Mutations in a nanobody designed against a Methyloceanibacter HPt domain protein

The target was an HPt domain-containing protein from Methyloceanibacter, and the sequence used may represent a single domain of it.

Target sequence: MGGEQARRVGTVETHADAERPEAPVDMAHLARYTLGDAALEREVLELFCTQSVTYLEQLRAATSHKDWCHAAHSLKGSARAVGAWRMARAAEYIEALREDIPPEVRAAQIGELETSLQEATAFVANLVGDRGP

Starting nanobody (VHH): QVQLVESGGGLVQAGGSLRLSCAASGFSSIFSADAWFRRAPGKEREFVAAIRNRSGSSFYTDSVKGRFTISRDHAKNTVSLQMNSLRPEDTAVYYCATLDLFPLEYYWGQGTRVTVSA

Computed backbone of the complex, before any changes:
């Protein structure tokens, strides 16, 4: 079972990558605005999850480059708001894609974004599932 | 854009009461919370009270619990802060604020001055 992290590209970050992977949601970022209030954090994060799913559906359904860029921009903004930085970078990359990119490359990039959204929403689900009334 | 206008500040003796009000205008329907902050002379702005938009529940900084009450009037699009049992350390400029989701940031009013004399 020790092979999964080996598929990570060996960059300049050694022990930091191995010990503390980037969290799906930067709770310290969020806390600056939610005032450390768990109930407000829950409300903000739940709205993020609902809106991001809607924006992903819009991205998948886009039939024009304009609609594509708009959906990607919305996903980027949603991710940045709550500190889902991996998702934000994936959405920014998609926003910058040229109109003439092959459909299979487009689909692969949507898949990467969906993976990052799933990581973020799973993180949120675990957080709110820990009910403090 | 959202505009917030505070009112109700003034001079009051310790033990007295004041009611602050904040009228919101302009259009945004996506606020996560309405809040009051304050800045005492020579200090940083600090949180006082907030009301969560979805639940309607409220929370307070410890030093004002039991003395201050935040409330919202949905019909008038106003938020109020009832301040009872005022103390000299409550002297500050009080700011109404609203937390927007996109981007995640506060919009601020201009502030209303509250002075509590000993």
């Amino acid at each position: 079972m020790g092979g999964e992290q080996a598929r990570r590209v060996g960059t300049v970050e050694t022990h930091a990558d191995a010990e503390r992977p980037e969290a799906p949601v930067d709770m310290a970022h969020l806390a600056r605005y939610t005032l450390g209030d768990a109930a407000l954090e829950r409300e903000v994060l739940e709205l993020f999850c609902t809106q991001s799913v809607t924006y992903l559906e819009q991205l998948r359904a886009a039939t024009s480059h304009k609609d594509w860029c708009h959906a990607a921009h919305s996903l980027k903004g949603s991710a940045r708001a709550v500190g889902a930085w991996r998702m934000a970078r994936a959405a920014e990359y998609i926003e910058a894609l040229r109109e003439d990119i092959p459909p299979e490359v487009r689909a692969a990039q949507i898949g990467e974004l969906e993976t990052s959204l799933q990581e973020a929403t799973a993180f949120v689900a675990n957080l709110v599932g820990d009910r403090g009334p | 854009q959202v505009q917030l206008v505070e009112s109700g500040g003034g001079l009051v003796q310790a033990g007295g009461s004041l009611r602050l009000s904040c009228a919101a205008s302009g259009f945004s329907s996506i606020f996560s919370a309405d809040a009051w902050f304050r800045r005492a002379p020579g200090k940083e702005r600090e949180f006082v009270a907030a009301i969560r938009n979805r639940s309607g529940s409220s929370f307070y900084t410890d030093s004002v619990k039991g003395r201050f009450t935040i409330s919202r009037d949905h019909a008038k699009n106003t938020v109020s802060l009832q301040m009872n049992s005022l103390r000299p350390e409550d002297t500050a400029v009080y700011y109404c604020a609203t937390l927007d989701l996109f981007p995640l940031e506060y919009y601020w009013g201009q502030g209303t001055r509250v002075t509590v004399s000993a």

The site was mostly helical. It combined the target's nonpolar L30, A39, L40, V44, L47, A81 and V82 with aromatic Y33, polar Q51 and acidic E43, while a loop supplied L35 and D37. Residues are numbered sequentially along each chain, without an antibody numbering scheme. All structures and outcomes here were computed, not measured.

Each mutant was made from the running best and compared with it, beginning with the starting nanobody.

S32→T + N53→D + F59→S ranked far worse than the start, and the mutant could not be placed reliably on the target. The binder's S32 in CDR1 and N53 in CDR2 had only grazed the area around target E43, whereas F59 in CDR2 had rested against target L35 and D37. Losing that ring or bringing an acid near E43 could each have done harm, but their effects were not separated.

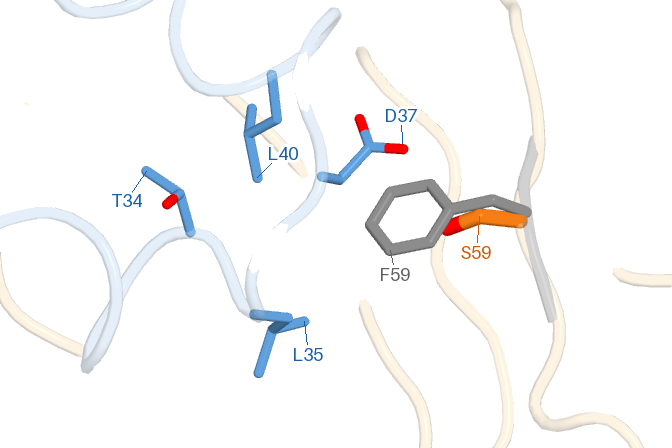
F59→S near target T34, L35, D37 and L40, with the old side chain gray, the new one orange and target residues blue. Each close-up shows one of several predicted models, with close polar atoms joined by dashes; some don't hold up in repeat predictions, and the text doesn't count them.

F59→L alone was also strongly disfavored by the calculation. No dependable binding arrangement emerged, although leucine kept the position hydrophobic. The target's L35 and D37 loop may have needed the broad, flat face of phenylalanine, which a smaller, branched side chain cannot supply.

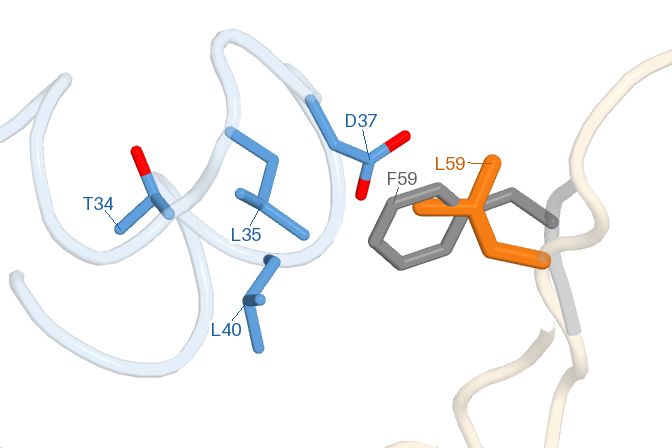
F59→L beside target T34, L35, D37 and L40.

S55→Y + P103→T + Y106→W came out far ahead in the prediction and became the running best. In CDR3, W106 kept the hydrogen bond that tyrosine had made to the backbone of target Y33, but its larger ring packed against target L35 instead of Y33. T103 brushed target A81, where proline had made no lasting contact. In CDR2, Y55 gave up serine's hydrogen bonds to target E43, and the binder's N53 formed one instead.

Elsewhere, binder F31 gained contact with target L47, while binder R54, L99 and F102 lost their packing against target E43, Y33 and S78, respectively. Better coverage of L35 is a plausible source of the gain, but none of the three mutations was tested alone.

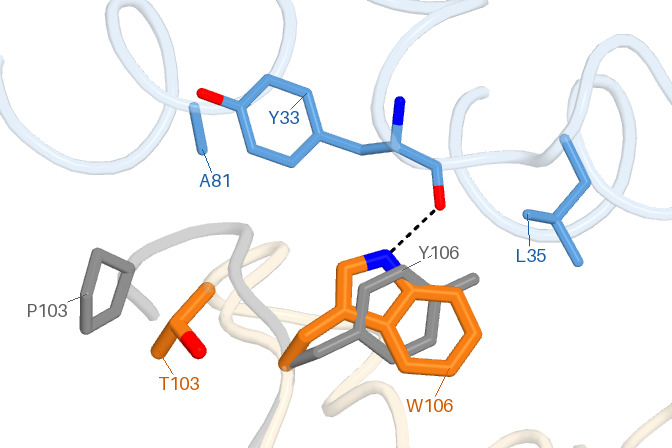
Y106→W and P103→T with target Y33, L35 and A81.

L99→V + F102→Y + L104→M, all in CDR3, fell far behind the new running best in the prediction. Binder L104 had sat among target Y33, V44, A81 and V82, F102 had lain against target L47 and Q51, and L99 had been at the fringe of the interface. Each substitution looks conservative, yet together they left no credible complex, perhaps because this loop depended on shape as well as hydrophobicity.

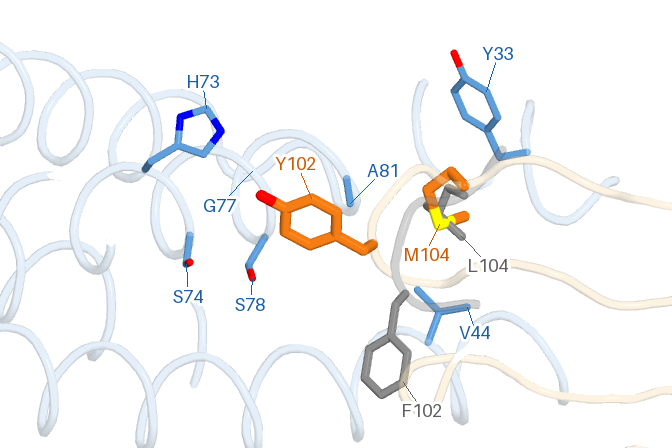
L104→M and F102→Y with target residues including Y33, V44, S78 and A81.

F59→L, now made in the new running best, ranked worse. This time a complex could be modelled, in which leucine still reached target D37 but no longer packed against L35. The binder's N53 and R54 also lost hydrogen bonds to target E43, while its Y55 settled against that residue. The missing L35 contact supported the idea that the ring served to cover this nonpolar side chain.

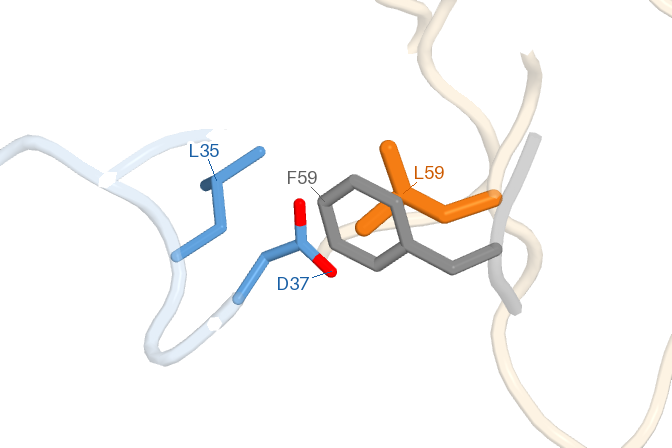
F59→L next to target L35 and D37.

N53→P + L101→I + L104→Q was computed to be highly unfavorable, and the nanobody shifted on the target. P53 lay against target L40, E43 and L47 but could not donate asparagine's hydrogen bond. I101 retained only V44 from leucine's contacts with target E43, V44 and L47. Q104 formed a hydrogen bond to target H29 and stayed on Y33 and A81, but lost V44 and V82. The new contacts apparently did not compensate for the poorer fit of CDR3 against the nonpolar surface.

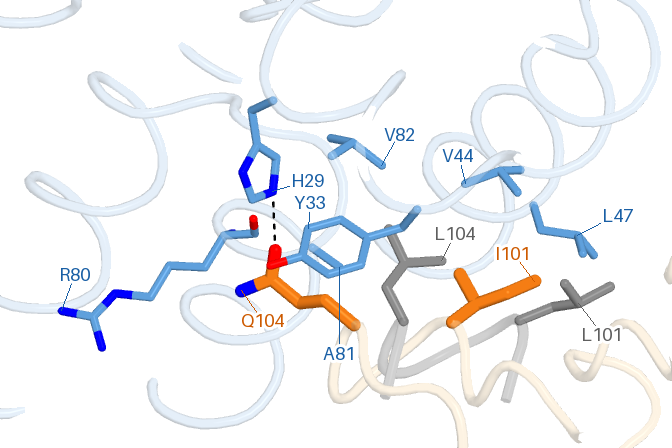
L104→Q and L101→I among target H29, Y33, V44, L47, A81 and V82.

The calculation heavily disfavored A33→R + F102→W + L104→Q and gave no trustworthy placement. The binder's small A33, in CDR1, had packed against target L40, where a long, charged arginine would probably fit badly. Tryptophan also added bulk at position 102, and glutamine again put a polar group at the largely nonpolar site of L104. Any of these could have contributed.

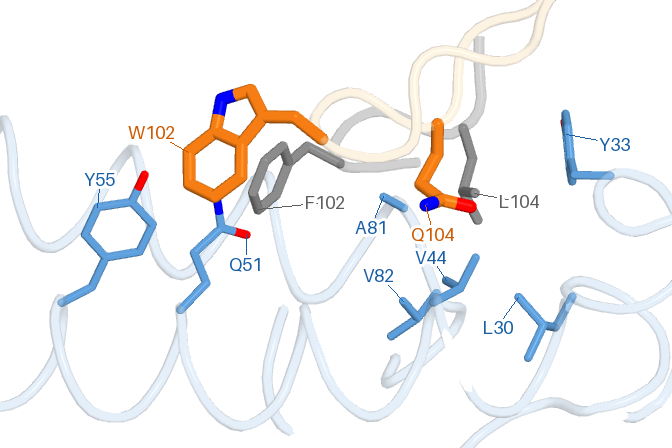
F102→W and L104→Q with target residues including Y33, V44, Q51 and V82.

A33→E + F59→L + L104→G ranked far worse, with no well-defined complex. It placed a charge where alanine had met target L40 and removed the side chain that had reached target Y33, V44, A81 and V82. It also included F59→L, already unfavorable alone, so the loss could not be assigned to one position.

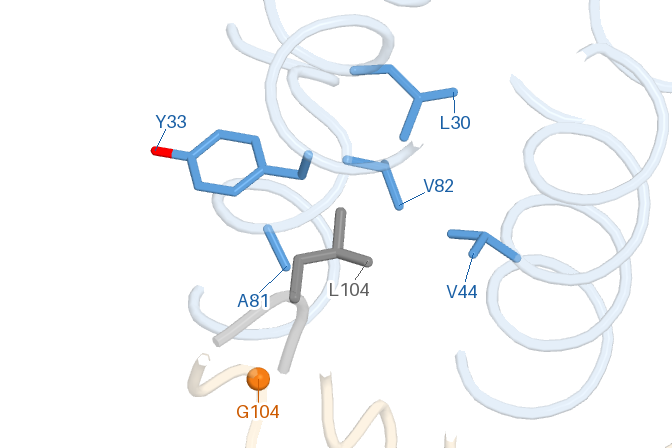
L104→G facing target L30, Y33, V44, A81 and V82.

F31→I + F59→L + L104→Y was expected to hurt greatly, and the binding geometry became uncertain. The binder lost the rings that had met target L47 and L35, and gained a bulky, hydroxyl-bearing ring at position 104. Tyrosine may have been too large for the space leucine occupied, though the accompanying mutations left that unproven.

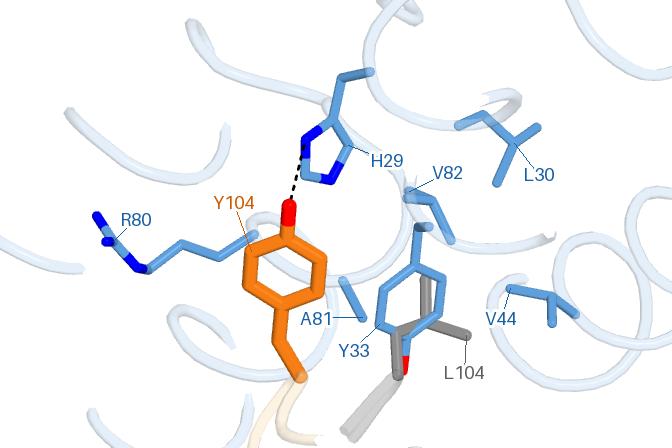
L104→Y amid target residues including L30, Y33, V44, A81 and V82.

F102→K ranked about the same as the running best and was not kept. Lysine lay against target L47 and Q51 as phenylalanine had, although binder N53 and L101 lost contacts with target E43. Lysine's long hydrocarbon stem can pack while its charged tip stays in water, which may explain why this position did not require a ring.

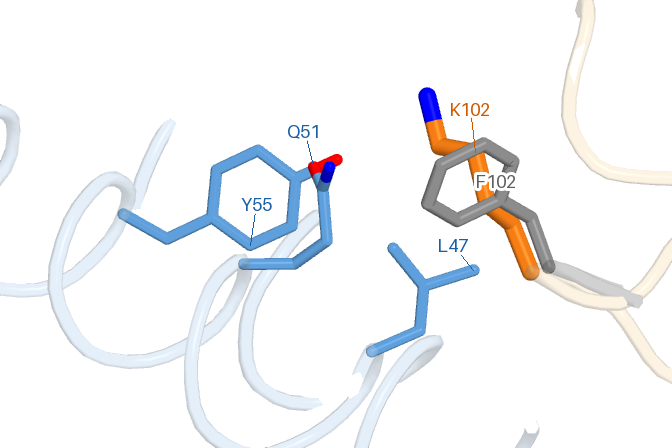
F102→K alongside the target's L47, Q51 and Y55.

On its own, L104→G came out far behind in the prediction. With the leucine's contacts to target Y33, V44, A81 and V82 removed, no convincing complex remained. Glycine probably left this hydrophobic patch uncovered and may also have loosened CDR3. This mutant isolated position 104, which until then had changed only alongside others.

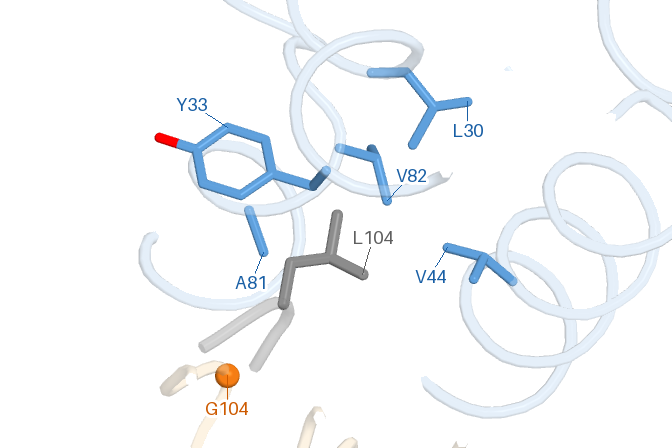
L104→G and the surrounding target L30, Y33, V44, A81 and V82.

R52→L + N53→D + L99→F was strongly disfavored by the calculation, leaving the nanobody's position unresolved. Binder R52 had formed a salt bridge with target D37, and N53 had hydrogen-bonded to target E43. Removing a positive charge and adding a negative one likely made CDR2 a poor match for these acids. The effect of the larger side chain at 99 could not be separated.

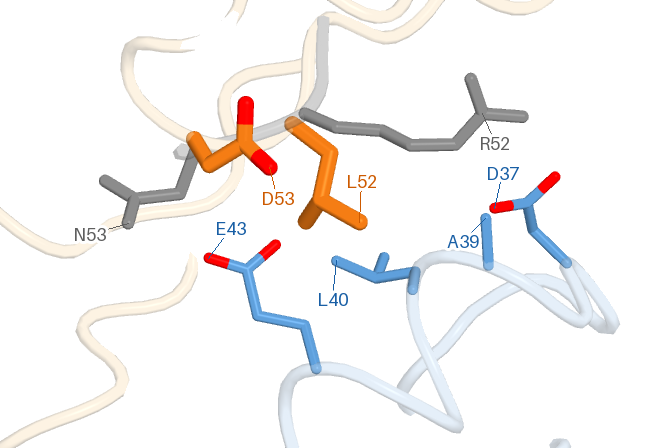
R52→L and N53→D opposite target D37, A39, L40 and E43.

R52→D + L99→K + F102→S likewise ranked far worse and yielded no reliable structure of the pair. Aspartate would be expected to repel target D37, which arginine had attracted. Lysine brought a charge to a position near target Y33 and L40, and serine was probably too short to preserve the packing on target L47 and Q51.

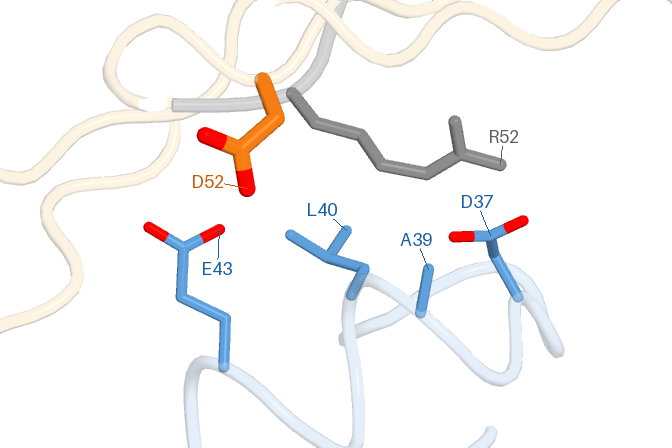
R52→D near target D37, A39, L40 and E43.

A50→L was favored by the calculation and was carried forward in the new running best. At this CDR2 position, alanine had lightly touched target L35, and leucine made light contact with both L35 and L40. Binder Y55 came to rest on target E43, while N53 and R54 lost their hydrogen bonds to it. Leucine may have filled spare room beside the two target leucines, but such faint contacts do not fully explain the gain.

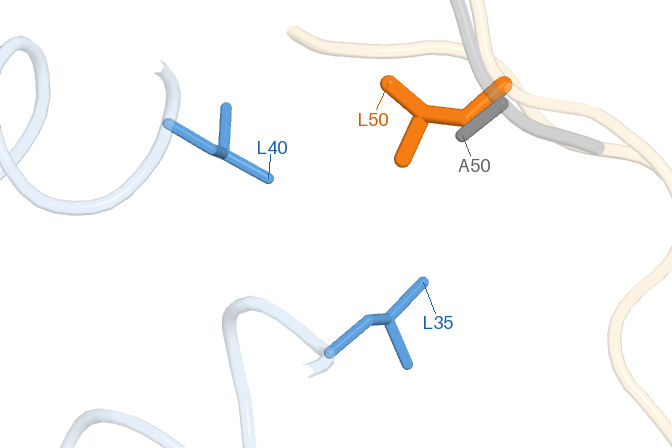
A50→L with target L35 and L40.

Against this running best, Y55→G + L99→D + F102→Y was computed to be very unfavorable. No clear binding mode was found. Glycine removed the binder ring that had leaned on target E43, aspartate put a charge near target Y33 and L40, and tyrosine added a hydroxyl to the ring that had met target L47 and Q51. Partly burying an acid is often costly, but that was only one possible cause.

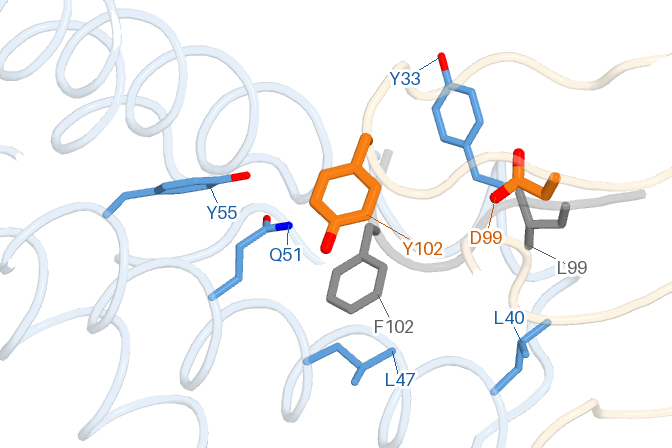
F102→Y and L99→D with the target's Y33, L40, L47, Q51 and Y55.

The prediction put R52→Y + L101→Y + F102→L far behind, without a credible placement on the target. Tyrosine at 52 could not keep the salt bridge to target D37. At 101 it had to fit where leucine had nestled among target L40, E43, V44 and L47, while neighboring position 102 became smaller. Lost charge pairing and crowding were both reasonable explanations.

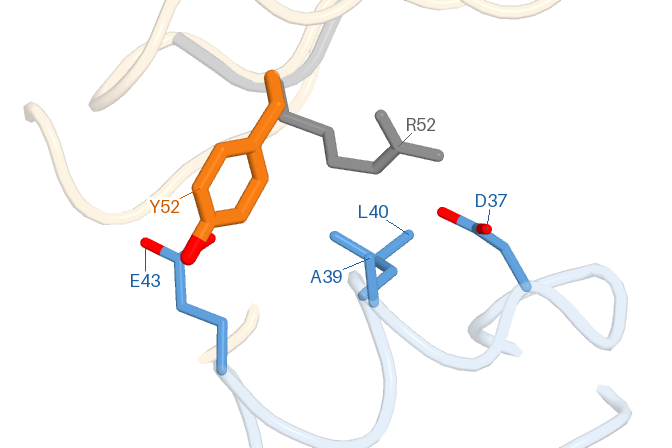
R52→Y beside target D37, A39, L40 and E43.

F31→Y came out about level in the prediction, so phenylalanine stayed. Either ring at this CDR1 position packed against target L47, and in the mutant binder L50 sat more firmly on target L40. The extra hydroxyl seemed to be accommodated without offering an advantage.

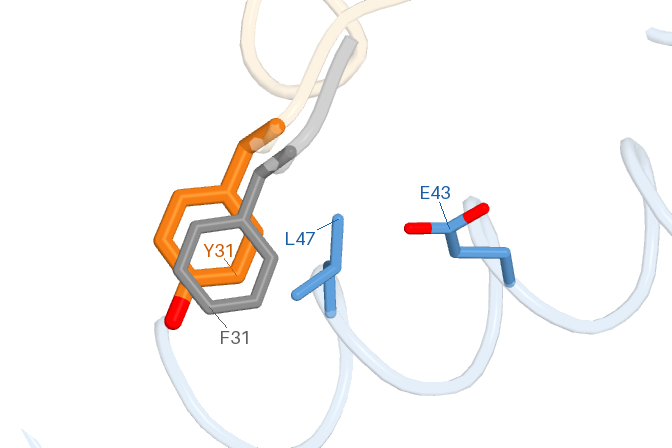
F31→Y next to target E43 and L47.

L101→I ranked far worse, and the complex could no longer be modelled with confidence. Leucine had contacted target L40, E43, V44 and L47 along one face of a helix. Isoleucine has the same size and similar hydrophobicity but branches closer to the backbone, so the result suggested a strict requirement for shape. That agreed with the reduced reach of I101 in the earlier triple mutant.

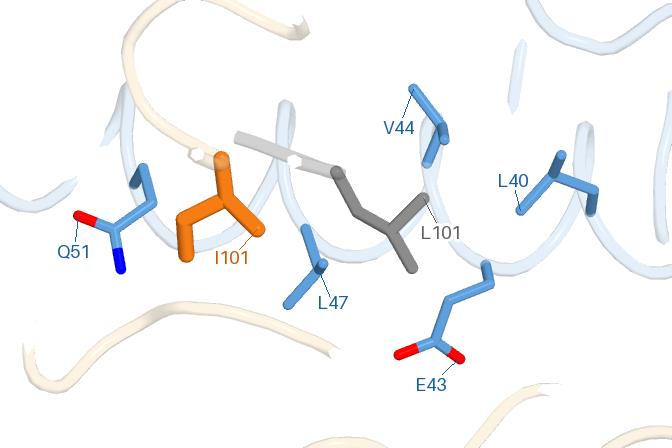
L101→I against target L40, E43, V44, L47 and Q51.

The best design of the series carried A50→L + S55→Y + P103→T + Y106→W. It ranked far better than the start, and its interface was predicted with confidence.

Final sequence: QVQLVESGGGLVQAGGSLRLSCAASGFSSIFSADAWFRRAPGKEREFVALIRNRYGSSFYTDSVKGRFTISRDHAKNTVSLQMNSLRPEDTAVYYCATLDLFTLEWYWGQGTRVTVSA

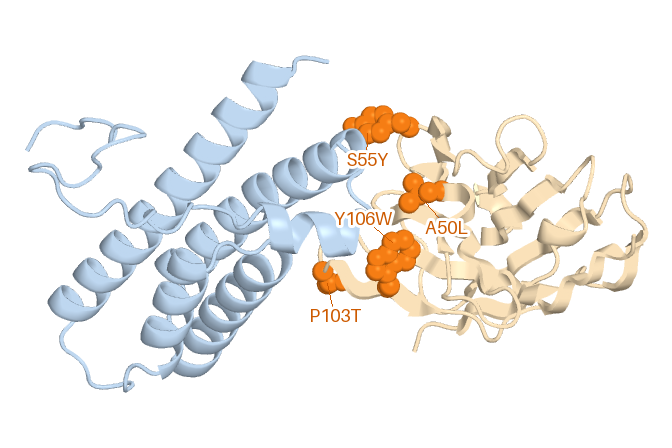
The whole final complex, with the target pale blue, the binder pale orange and side chains that differ from the start as orange spheres.

Against this target, the predictions favored a closely fitted hydrophobic CDR3. Its core was leucine at binder position 101, against target L40, E43, V44 and L47, and leucine at 104, against target Y33, V44 and A81. They also favored aromatic cover for target L35, which the binder's framework F37 and F47 and its W106 provided in the final model, with W106 also hydrogen-bonding to the backbone of target Y33. Phenylalanine was preferred to leucine at binder position 59 in both backgrounds tested, although it was not among the final model's main contacts, and leucine was preferred to alanine at 50.

At the acidic edge of the site, the favored design paired binder R52 with target D37 and laid binder R54 and Y55 against target E43. The evidence for R52 came only from combined mutations, and Y55, T103 and W106 were supported only as a set. There was more freedom near target L47, where the binder tolerated tyrosine at 31 and lysine at 102. The predictions argued most clearly against isoleucine at 101, glycine at 104 and leucine at 59, and more tentatively against acids at binder positions 52 and 53 or charges at 33 and 99.